The target is small ribosomal subunit protein bS16, from unclassified candidate division Zixibacteria.

Target sequence: MAVRIRLRRMGAKKRPFYRFVAADSRSPRDGRFLENLGWYNPILKPAEVHLKEEKIYEWLKEGALPTETVASLFRQVGLWKKWELMKKGEDVSGLTITTQIKERSKKKKKGKKAPEVKAEAEEPAEAEAAKEKPPEK

Starting minibinder sequence: DRRIEIMLELAREISRKGKADEEDREFMIKMAMRYAKKMIARGASEEEFERMAEEIRRRVRKSKNYQYYFDEFLETMGEWEEKIESR

Predicted structure:
């Protein structure tokens, strides 16, 4: 069974809200999921992210693969860095992840500016990406 | 304020029925408070809060998957927000 950590869109038509879920890669998007891993509210300023860290780490240990959008969000809040340190056996007890994703007020560098969570949340939909700021590393 | 109590009581009820863990419950209560304050600022009455709480309970009772109880709450509150903004 291949497990993905992906976003599931929910909420009202003009009030998008996302859930992070661990799901079998073969599951329908509206079907059952294995576990709720958190929430992402992109329309707030700043956007808010709530992650169940311990559960996410357990799934990552089992080989679950985050989608590109989920991975970007994990990097932005500091979860991916914390996970990498944990895998090396380093002390992470003083590390906390953030719960807000701020719009970029400046560029520190360049690469891709682009931005958006839209690509992963859909197959057709852009998931409000019209205004999503780019995730970046 | 009774309107806030209605929403908090609903959020706790849905959290229990949806088997929410502590993190989910705290998040749902935070969202319920946020919505309650927004609707109060838009002039929603206690009767409107009671009506919407009952609508959410109805949708939860019809839902076949407890995993989506919070989804019913958020969807219904978003619809209410859209309606109140249009009047």
């Amino acid at each position: 069974m291949a497990v993905r950590i992906r976003l599931r869109r929910m909420g009202a038509k003009k009030r998008p809200f996302y859930r992070f879920v661990a799901a079998d890669s073969r599951s329908p998007r509206d079907g059952r999921f294995l576990e709720n891993l958190g929430w992402y509210n992109p329309i707030l300023k700043p956007a808010e992210v709530h992650l169940k860290e311990e559960k996410i780490y357990e799934w990552l240990k089992e080989g679950a693969l985050p989608t590109e959008t989920v991975a970007s969000l994990f990097r932005q809040v500091g979860l991916w860095k914390k996970w990498e340190l944990m895998k090396k056996g380093e002390d992470v007890s003083g590390l906390t992840i953030t719960t807000q994703i701020k719009e970029r007020s400046k560029k520190k560098k360049k690469g891709k500016k682009a931005p958006e969570v839209k690509a992963e949340a859909e197959e057709p939909a852009e998931a409000e990406a019209a205004k999503e700021k780019p995730p970046e590393k | 304020d009774r309107r806030i109590e209605i929403m908090l009581e609903l959020a706790r009820e849905i959290s229990r029925k949806g088997k929410a863990d502590e993190e989910d419950r705290e998040f749902m209560i935070k969202m319920a408070m946020r919505y309650a304050k927004k609707m109060i600022a838009r002039g929603a009455s206690e009767e409107e809060f009671e009506r919407m709480a009952e609508e959410i309970r109805r949708r939860v009772r019809k839902s076949k998957n407890y995993q989506y109880y919070f989804d019913e709450f958020l969807e219904t509150m978003g619809e209410w927000e859209e309606k109140i903004e249009s009047r």

Every structure and outcome here reflects how a computational model sees the interface, and none comes from an experiment.

## Design 1: Q67D

Q67D is predicted to diminish binding relative to the starting design, the first incumbent. Q67 sits in a binder loop, where its backbone hydrogen-bonds to the target's R19. It also rests against the target's F33 and forms a hydrogen bond with that residue's backbone. With aspartate here, the model cannot place the binder reliably, so the new contacts are unknown. A shorter side chain with no hydrogen to donate may be unable to stand in for glutamine.

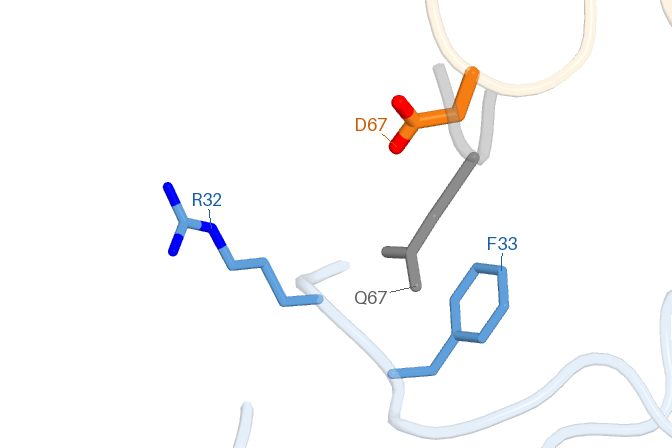
Q67D near the target's R32 and F33, with the old side chain in gray, the new one in orange and target residues in blue. Only one of the repeated predictions is pictured each time, with dashes for its possible hydrogen bonds; the description keeps to bonds found in a majority of the models.

## Design 2: E75I

Predicted binding diminishes with E75I. On the binder's helix 4, E75 lies against G11 in a target loop, and isoleucine keeps that contact. Elsewhere, the binder's Q67 loses its hydrogen bond to the target's F33 backbone, and the binder's E82 parts from the target's K14. Glycine offers a hydrophobic side chain little to cover, and the substitution may unsettle the wider fit.

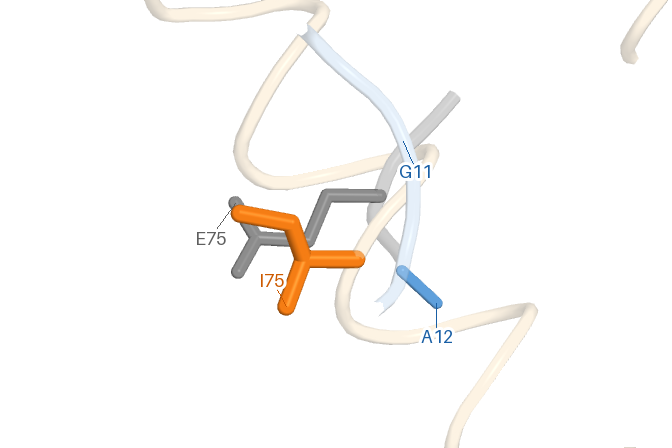
E75I beside the target's G11 and A12.

## Design 3: D21W

The loop mutation D21W is predicted to diminish binding. Aspartate forms salt bridges with the target's K52 and K55, whereas tryptophan only grazes the target's N36. The binder's K30 also loses its salt bridge to the target's E48, and the binder's F70 leaves the target's W39. A large, neutral ring seems a poor exchange for a carboxylate facing lysines.

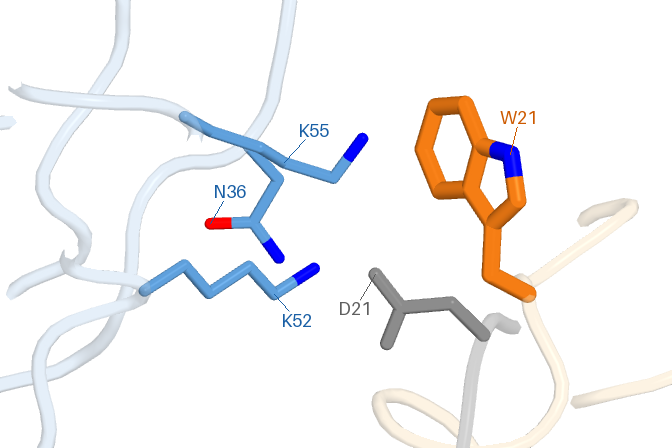
D21W with the target's N36, K52 and K55.

## Design 4: E23K

E23K is predicted to diminish binding sharply. E23, on the binder's helix 2, lies against the target's H50 and K52. The lysine variant yields no trustworthy arrangement of the complex, so its contacts cannot be read. Repulsion is a plausible cause, since the mutation replaces a negative charge with a positive one next to the target's K52.

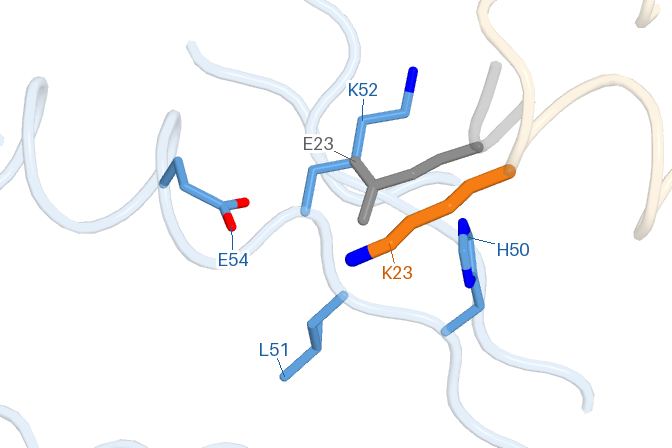
E23K near the target's H50, L51, K52 and E54.

## Design 5: E79S

With E79S, predicted binding stays about the same. Glutamate and serine alike make only glancing contact with the target's A12 from helix 4 of the binder. Neither the length nor the charge of this side chain appears to matter much, and the incumbent keeps E79.

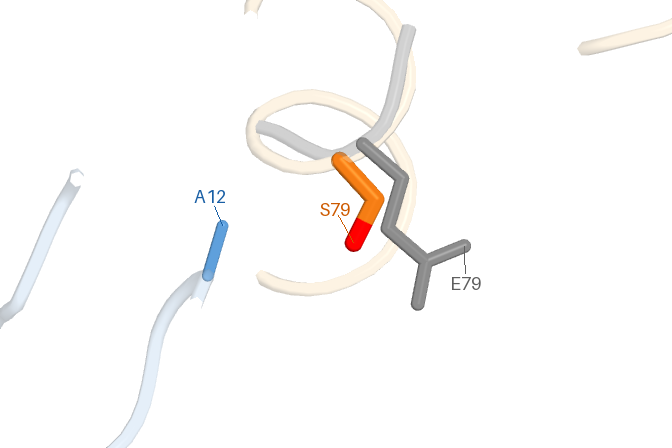
E79S beside the target's A12.

## Design 6: E81P

Introducing E81P is predicted to diminish binding. The binder's E81 lies along the target's R15 and forms a salt bridge with it, while proline makes no lasting contact with the target. The binder's E85 loses its own salt bridge to R15, and the binder's positively charged K38 comes close to that arginine. Proline lacks a backbone NH and may distort helix 4, which would spread the effect beyond the missing charge.

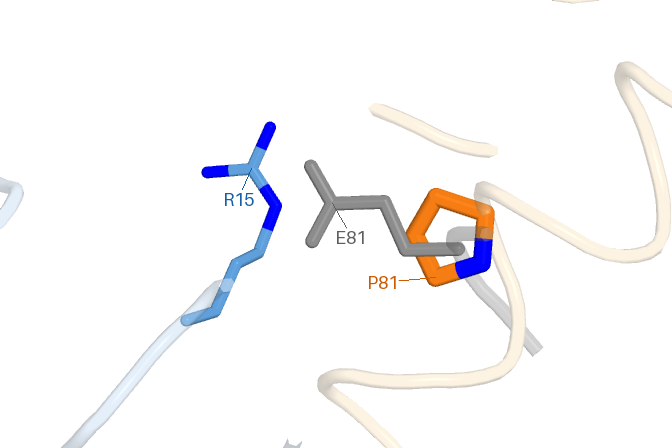
E81P and the target's R15.

## Design 7: R34M

R34M leaves predicted binding essentially unchanged. Arginine reaches from the binder's helix 2 to form a salt bridge with the target's E48. Methionine gives this up and merely brushes the target's L44. Either the salt bridge contributes little overall or the long nonpolar side chain compensates in some way. The incumbent retains R34.

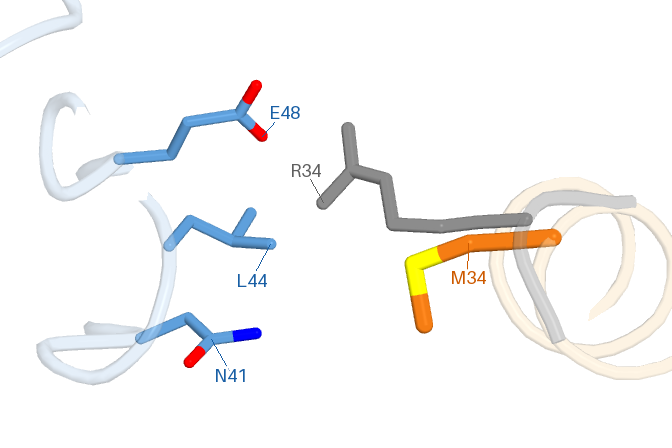
R34M with the target's N41, L44 and E48.

## Design 8: M31Q

M31Q is predicted to boost binding. Methionine, on the binder's helix 2, only skims the target's N41, whereas glutamine settles against the ring of F17 on a target strand. That ring already meets the binder's F27 and L74, so the new contact extends an existing patch. A neutral amide may suit the edge of this patch, able to lie against the ring while remaining comfortable in water. This design becomes the incumbent, and Q31 is carried forward.

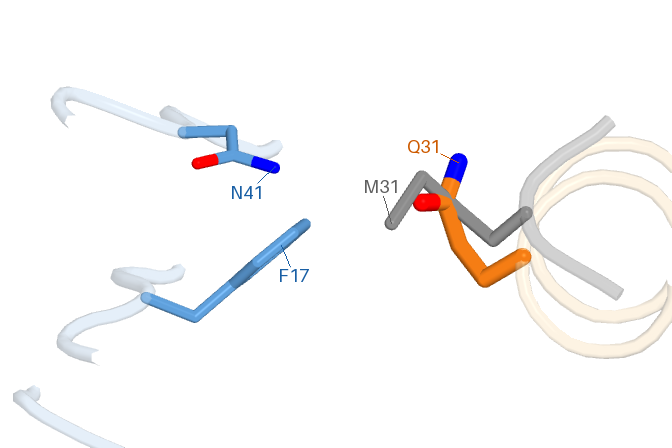
M31Q with the target's F17 and N41.

## Design 9: E81W

Against the new incumbent, E81W is predicted to diminish binding. Tryptophan still lies against the target's R15, but the salt bridge made by glutamate is gone. Aromatic rings can pair well with arginine, yet contact alone appears insufficient here. Proline and tryptophan both remove the negative charge, which suggests that this position on helix 4 benefits from an acid.

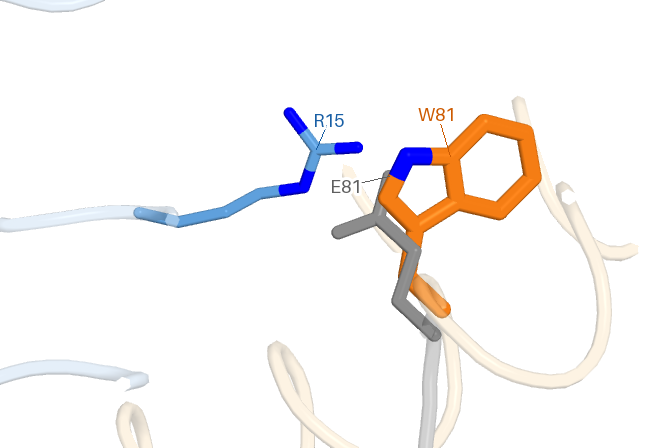
E81W and the target's R15.

## Design 10: D24A

Binding is predicted to diminish with D24A. In the incumbent, D24 on helix 2 hydrogen-bonds to the target's N36 and forms a salt bridge with the target's K52. Alanine touches the target's W39 but can make neither polar interaction. The small nonpolar contact apparently does not repay the loss of a well-placed carboxylate.

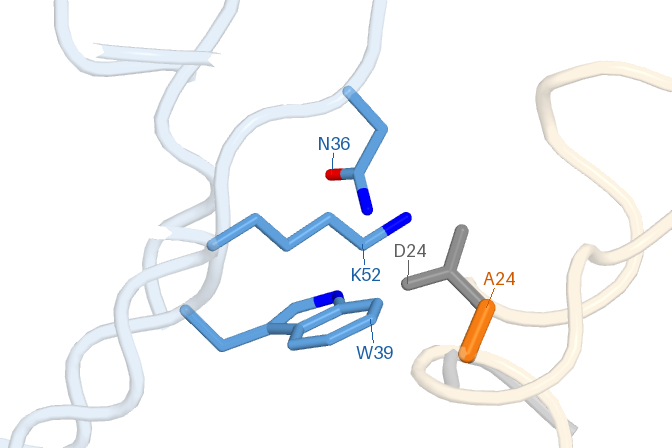
D24A with the target's N36, W39 and K52.

## Design 11: L74E

L74E is predicted to diminish binding. Leucine projects from the binder's helix 4 onto the target's M10 and F17, and glutamate keeps only the contact with M10. The binder's F70 gains a contact with the target's R19, but the binder's Y68 loses its hydrogen bonds to the target's R8 and G31 backbone, along with its contact with the target's F33. A carboxylate is probably costly to shield from water on this nonpolar surface, even in a target rich in basic residues.

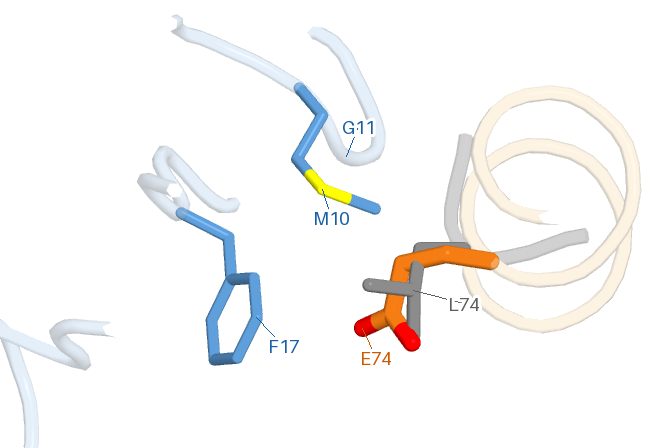
L74E with the target's M10, G11 and F17.

## Design 12: R34Q

The mutation R34Q is predicted to diminish binding. The salt bridge from the binder's helix 2 to the target's E48 disappears, and glutamine finds no stable partner in its place. Methionine lost the same bridge without a predicted cost, so charge alone cannot explain the result. Its light touch on the target's L44 may have helped, although it was tested before M31Q entered the incumbent and the comparison is imperfect.

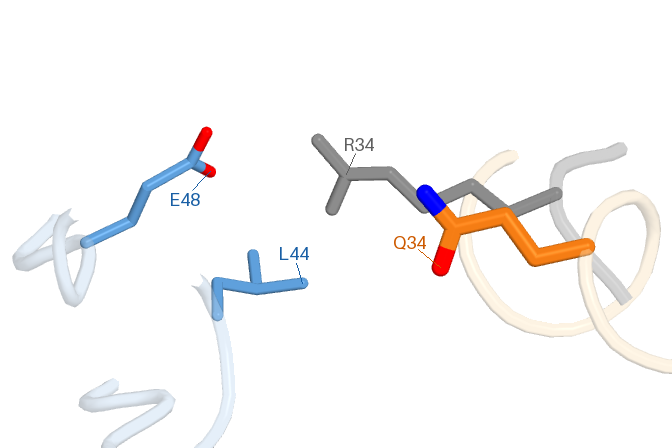
R34Q near the target's L44 and E48.

## Design 13: Q67I

A large drop in binding is predicted for Q67I. Isoleucine preserves the hydrogen bond from the binder's backbone to the target's R19 and still rests against the target's F33. What goes missing is the hydrogen bond to the F33 backbone. Together with the aspartate result, this points to the glutamine amide as the important feature, though a side chain branched at its first carbon might also strain the binder's loop.

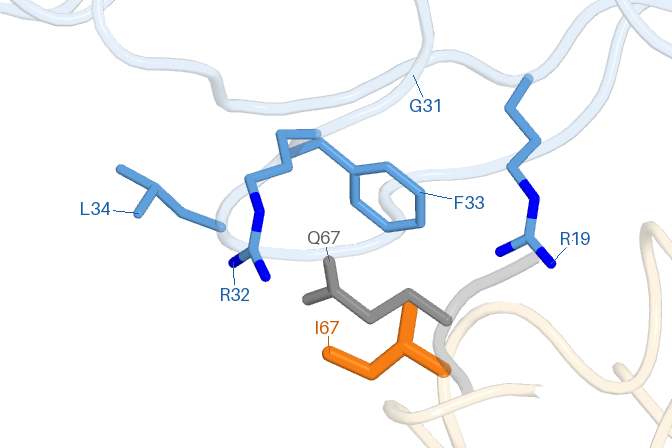
Q67I with the target's R19, G31, R32, F33 and L34.

## Design 14: Y66W

Y66W makes no appreciable difference to predicted binding. Although this loop residue is next to Q67 in the binder, neither tyrosine nor tryptophan holds a persistent contact with the target. A larger ring seems to offer nothing where it has no partner, and Y66 stays.

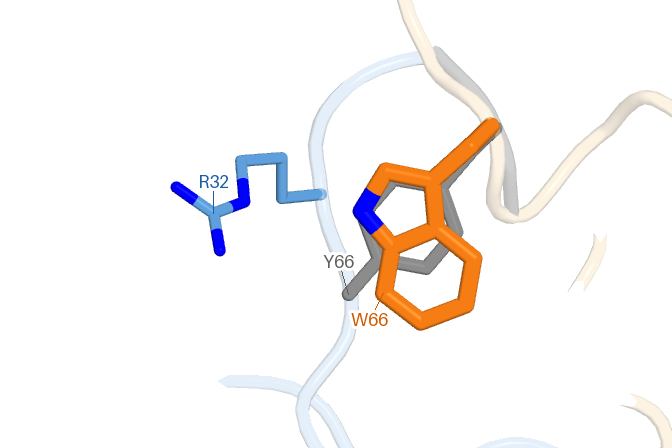
Y66W and the target's R32.

## Design 15: E75L

E75L is predicted to diminish binding. Where glutamate on helix 4 meets the target's G11, leucine meets the neighboring A12 instead. This small shift does not by itself explain the outcome. The target loop continues through K13, K14 and R15, so glutamate may provide a general electrostatic attraction that both leucine and isoleucine lack.

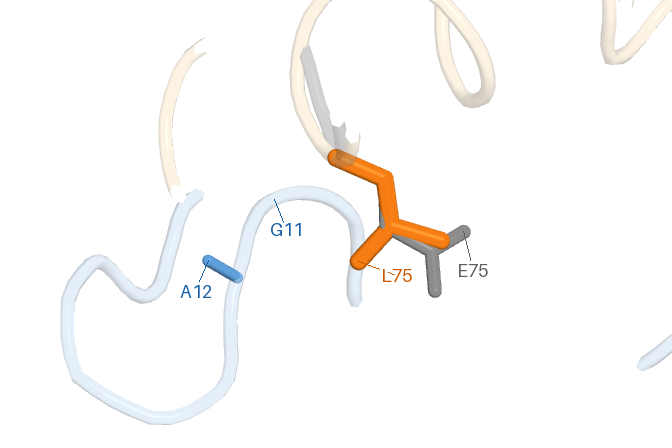
E75L near the target's G11 and A12, with the old binder laid onto the new pose.

## Design 16: E75I

E75I, now made in the incumbent carrying Q31, is again predicted to diminish binding. Isoleucine touches the target's G11 just as glutamate does, and this time no losses appear elsewhere. The distant contacts lost in design 2 are therefore unlikely to be the whole explanation. Every substitution tried here exchanges an acid for a hydrocarbon beside a basic loop, which remains a plausible common cause.

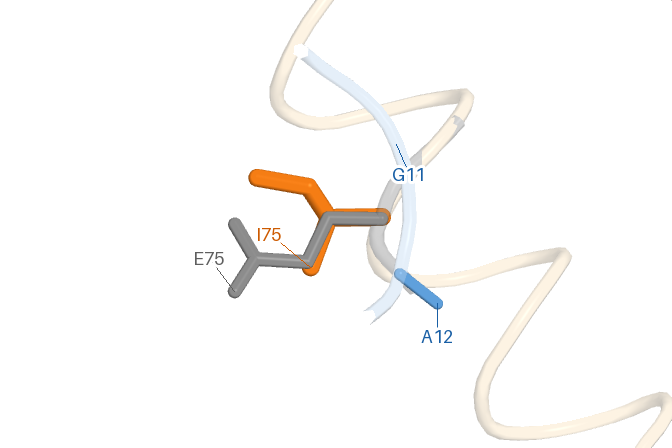
E75I beside the target's G11 and A12.

## Design 17: Q31R

Predicted binding diminishes with Q31R. Glutamine sits against the target's F17, whereas arginine makes only marginal contact with F17 and the target's N41. The binder's R34 also loses its salt bridge to the target's E48, and the binder's Y68 loses its hydrogen bond to the target's R8. The longer, charged side chain may fit the edge of the aromatic patch poorly, and it lies about a helical turn from the like-charged R34.

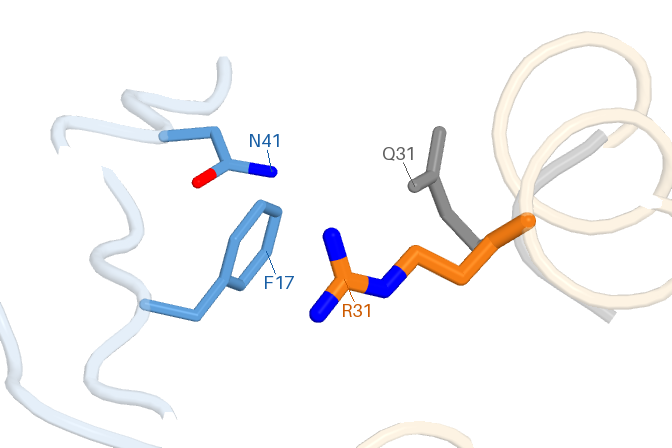
Q31R with the target's F17 and N41.

## Design 18: L74V

L74V is predicted to boost binding substantially. Valine touches the target's M10 and F17 just as leucine does, so the identity of the partners does not explain the gain. One possibility is that the shorter side chain lets helix 4 seat more comfortably while preserving the nonpolar character that glutamate removed. This design becomes the incumbent, carrying both Q31 and V74.

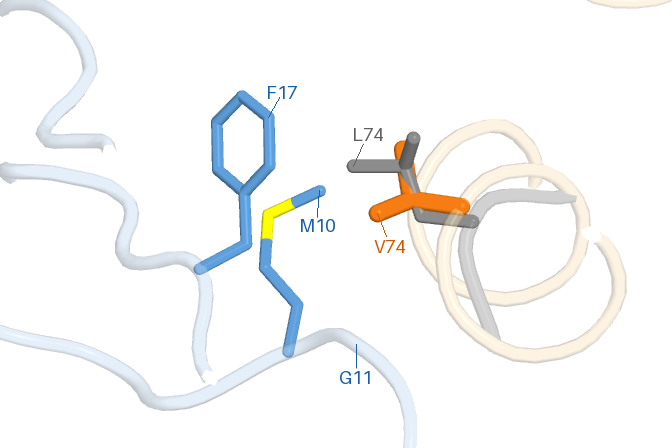
L74V with the target's M10, G11 and F17.

## Design 19: Q67D

In this incumbent, Q67D is predicted to diminish binding greatly. The binder's Q67 lies against the target's R32 and F33, hydrogen-bonds to the F33 backbone, and uses its own backbone to bond to the target's R19. Aspartate sustains none of these interactions. The neighboring Y68 loses its contact with the target's R8 and its hydrogen bond to the target's G31 backbone, and the binder's distant E82 leaves the target's R15. Glutamine appears to anchor the whole loop, a role that a negative charge cannot fill even among arginines.

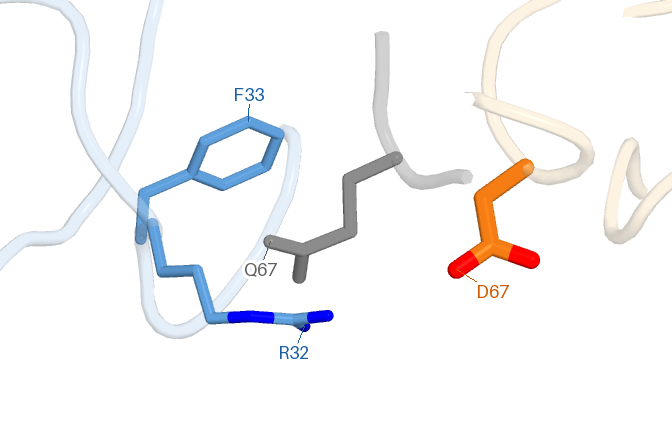
Q67D near the target's R32 and F33.

## What the target wants

The best design is design 18, which combines M31Q+L74V. It is predicted to bind much more strongly than the starting design, and its interface is modelled with confidence.

Final sequence: DRRIEIMLELAREISRKGKADEEDREFMIKQAMRYAKKMIARGASEEEFERMAEEIRRRVRKSKNYQYYFDEFVETMGEWEEKIESR

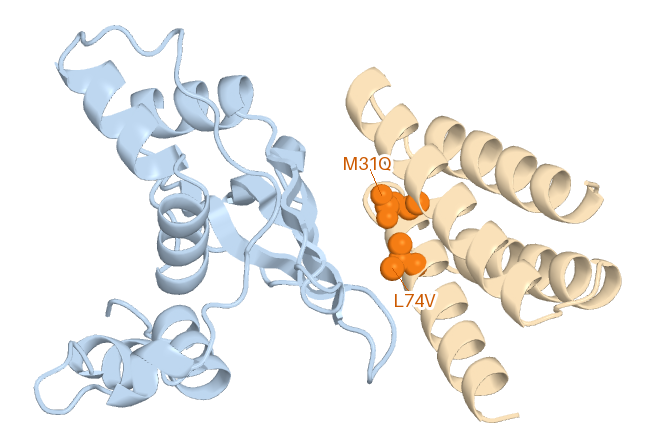
The final complex, with the target in pale blue, the binder in pale orange and the side chains that differ from the start as orange spheres.

The predictions favor a compact nonpolar center. The target's M10, F17 and W39 are covered by the binder's F27, F70 and V74, and at position 74 valine is preferred to leucine, and leucine to glutamate. Nearby, glutamine at binder position 31 fares better than methionine or arginine, although its contact with F17 is not evident in the final model.

In the binder's loop, the predictions strongly favor Q67, which combines contact with the target's F33 and a hydrogen bond to its backbone. The binder's Y68 adds contacts with the target's R8, G31 and F33, and the binder's D71 forms salt bridges with the target's R8 and R19. The roles of F27, Y68, F70 and D71 rest on modelled contacts alone, since none was mutated.

On either side of the center, acidic side chains are favored. The binder's D21, E23 and D24 gather around the target's K52, also reaching K55, H50 and N36, respectively. The binder's E75, E81, E82 and E85 line the target loop running from G11 to R15. Binder positions 66 and 79 tolerate the substitutions tried, and position 34, opposite the target's E48, accepts methionine in place of arginine but fares worse with glutamine.

The predictions argue against trading the acids at binder positions 21, 24, 75 and 81 for nonpolar residues, placing a positive charge at 23, putting proline at 81 within helix 4, or replacing Q67 with aspartate or isoleucine. Negative charge suits this target at its basic edges, while the M10 and F17 surface is predicted to prefer a small hydrophobic partner at position 74.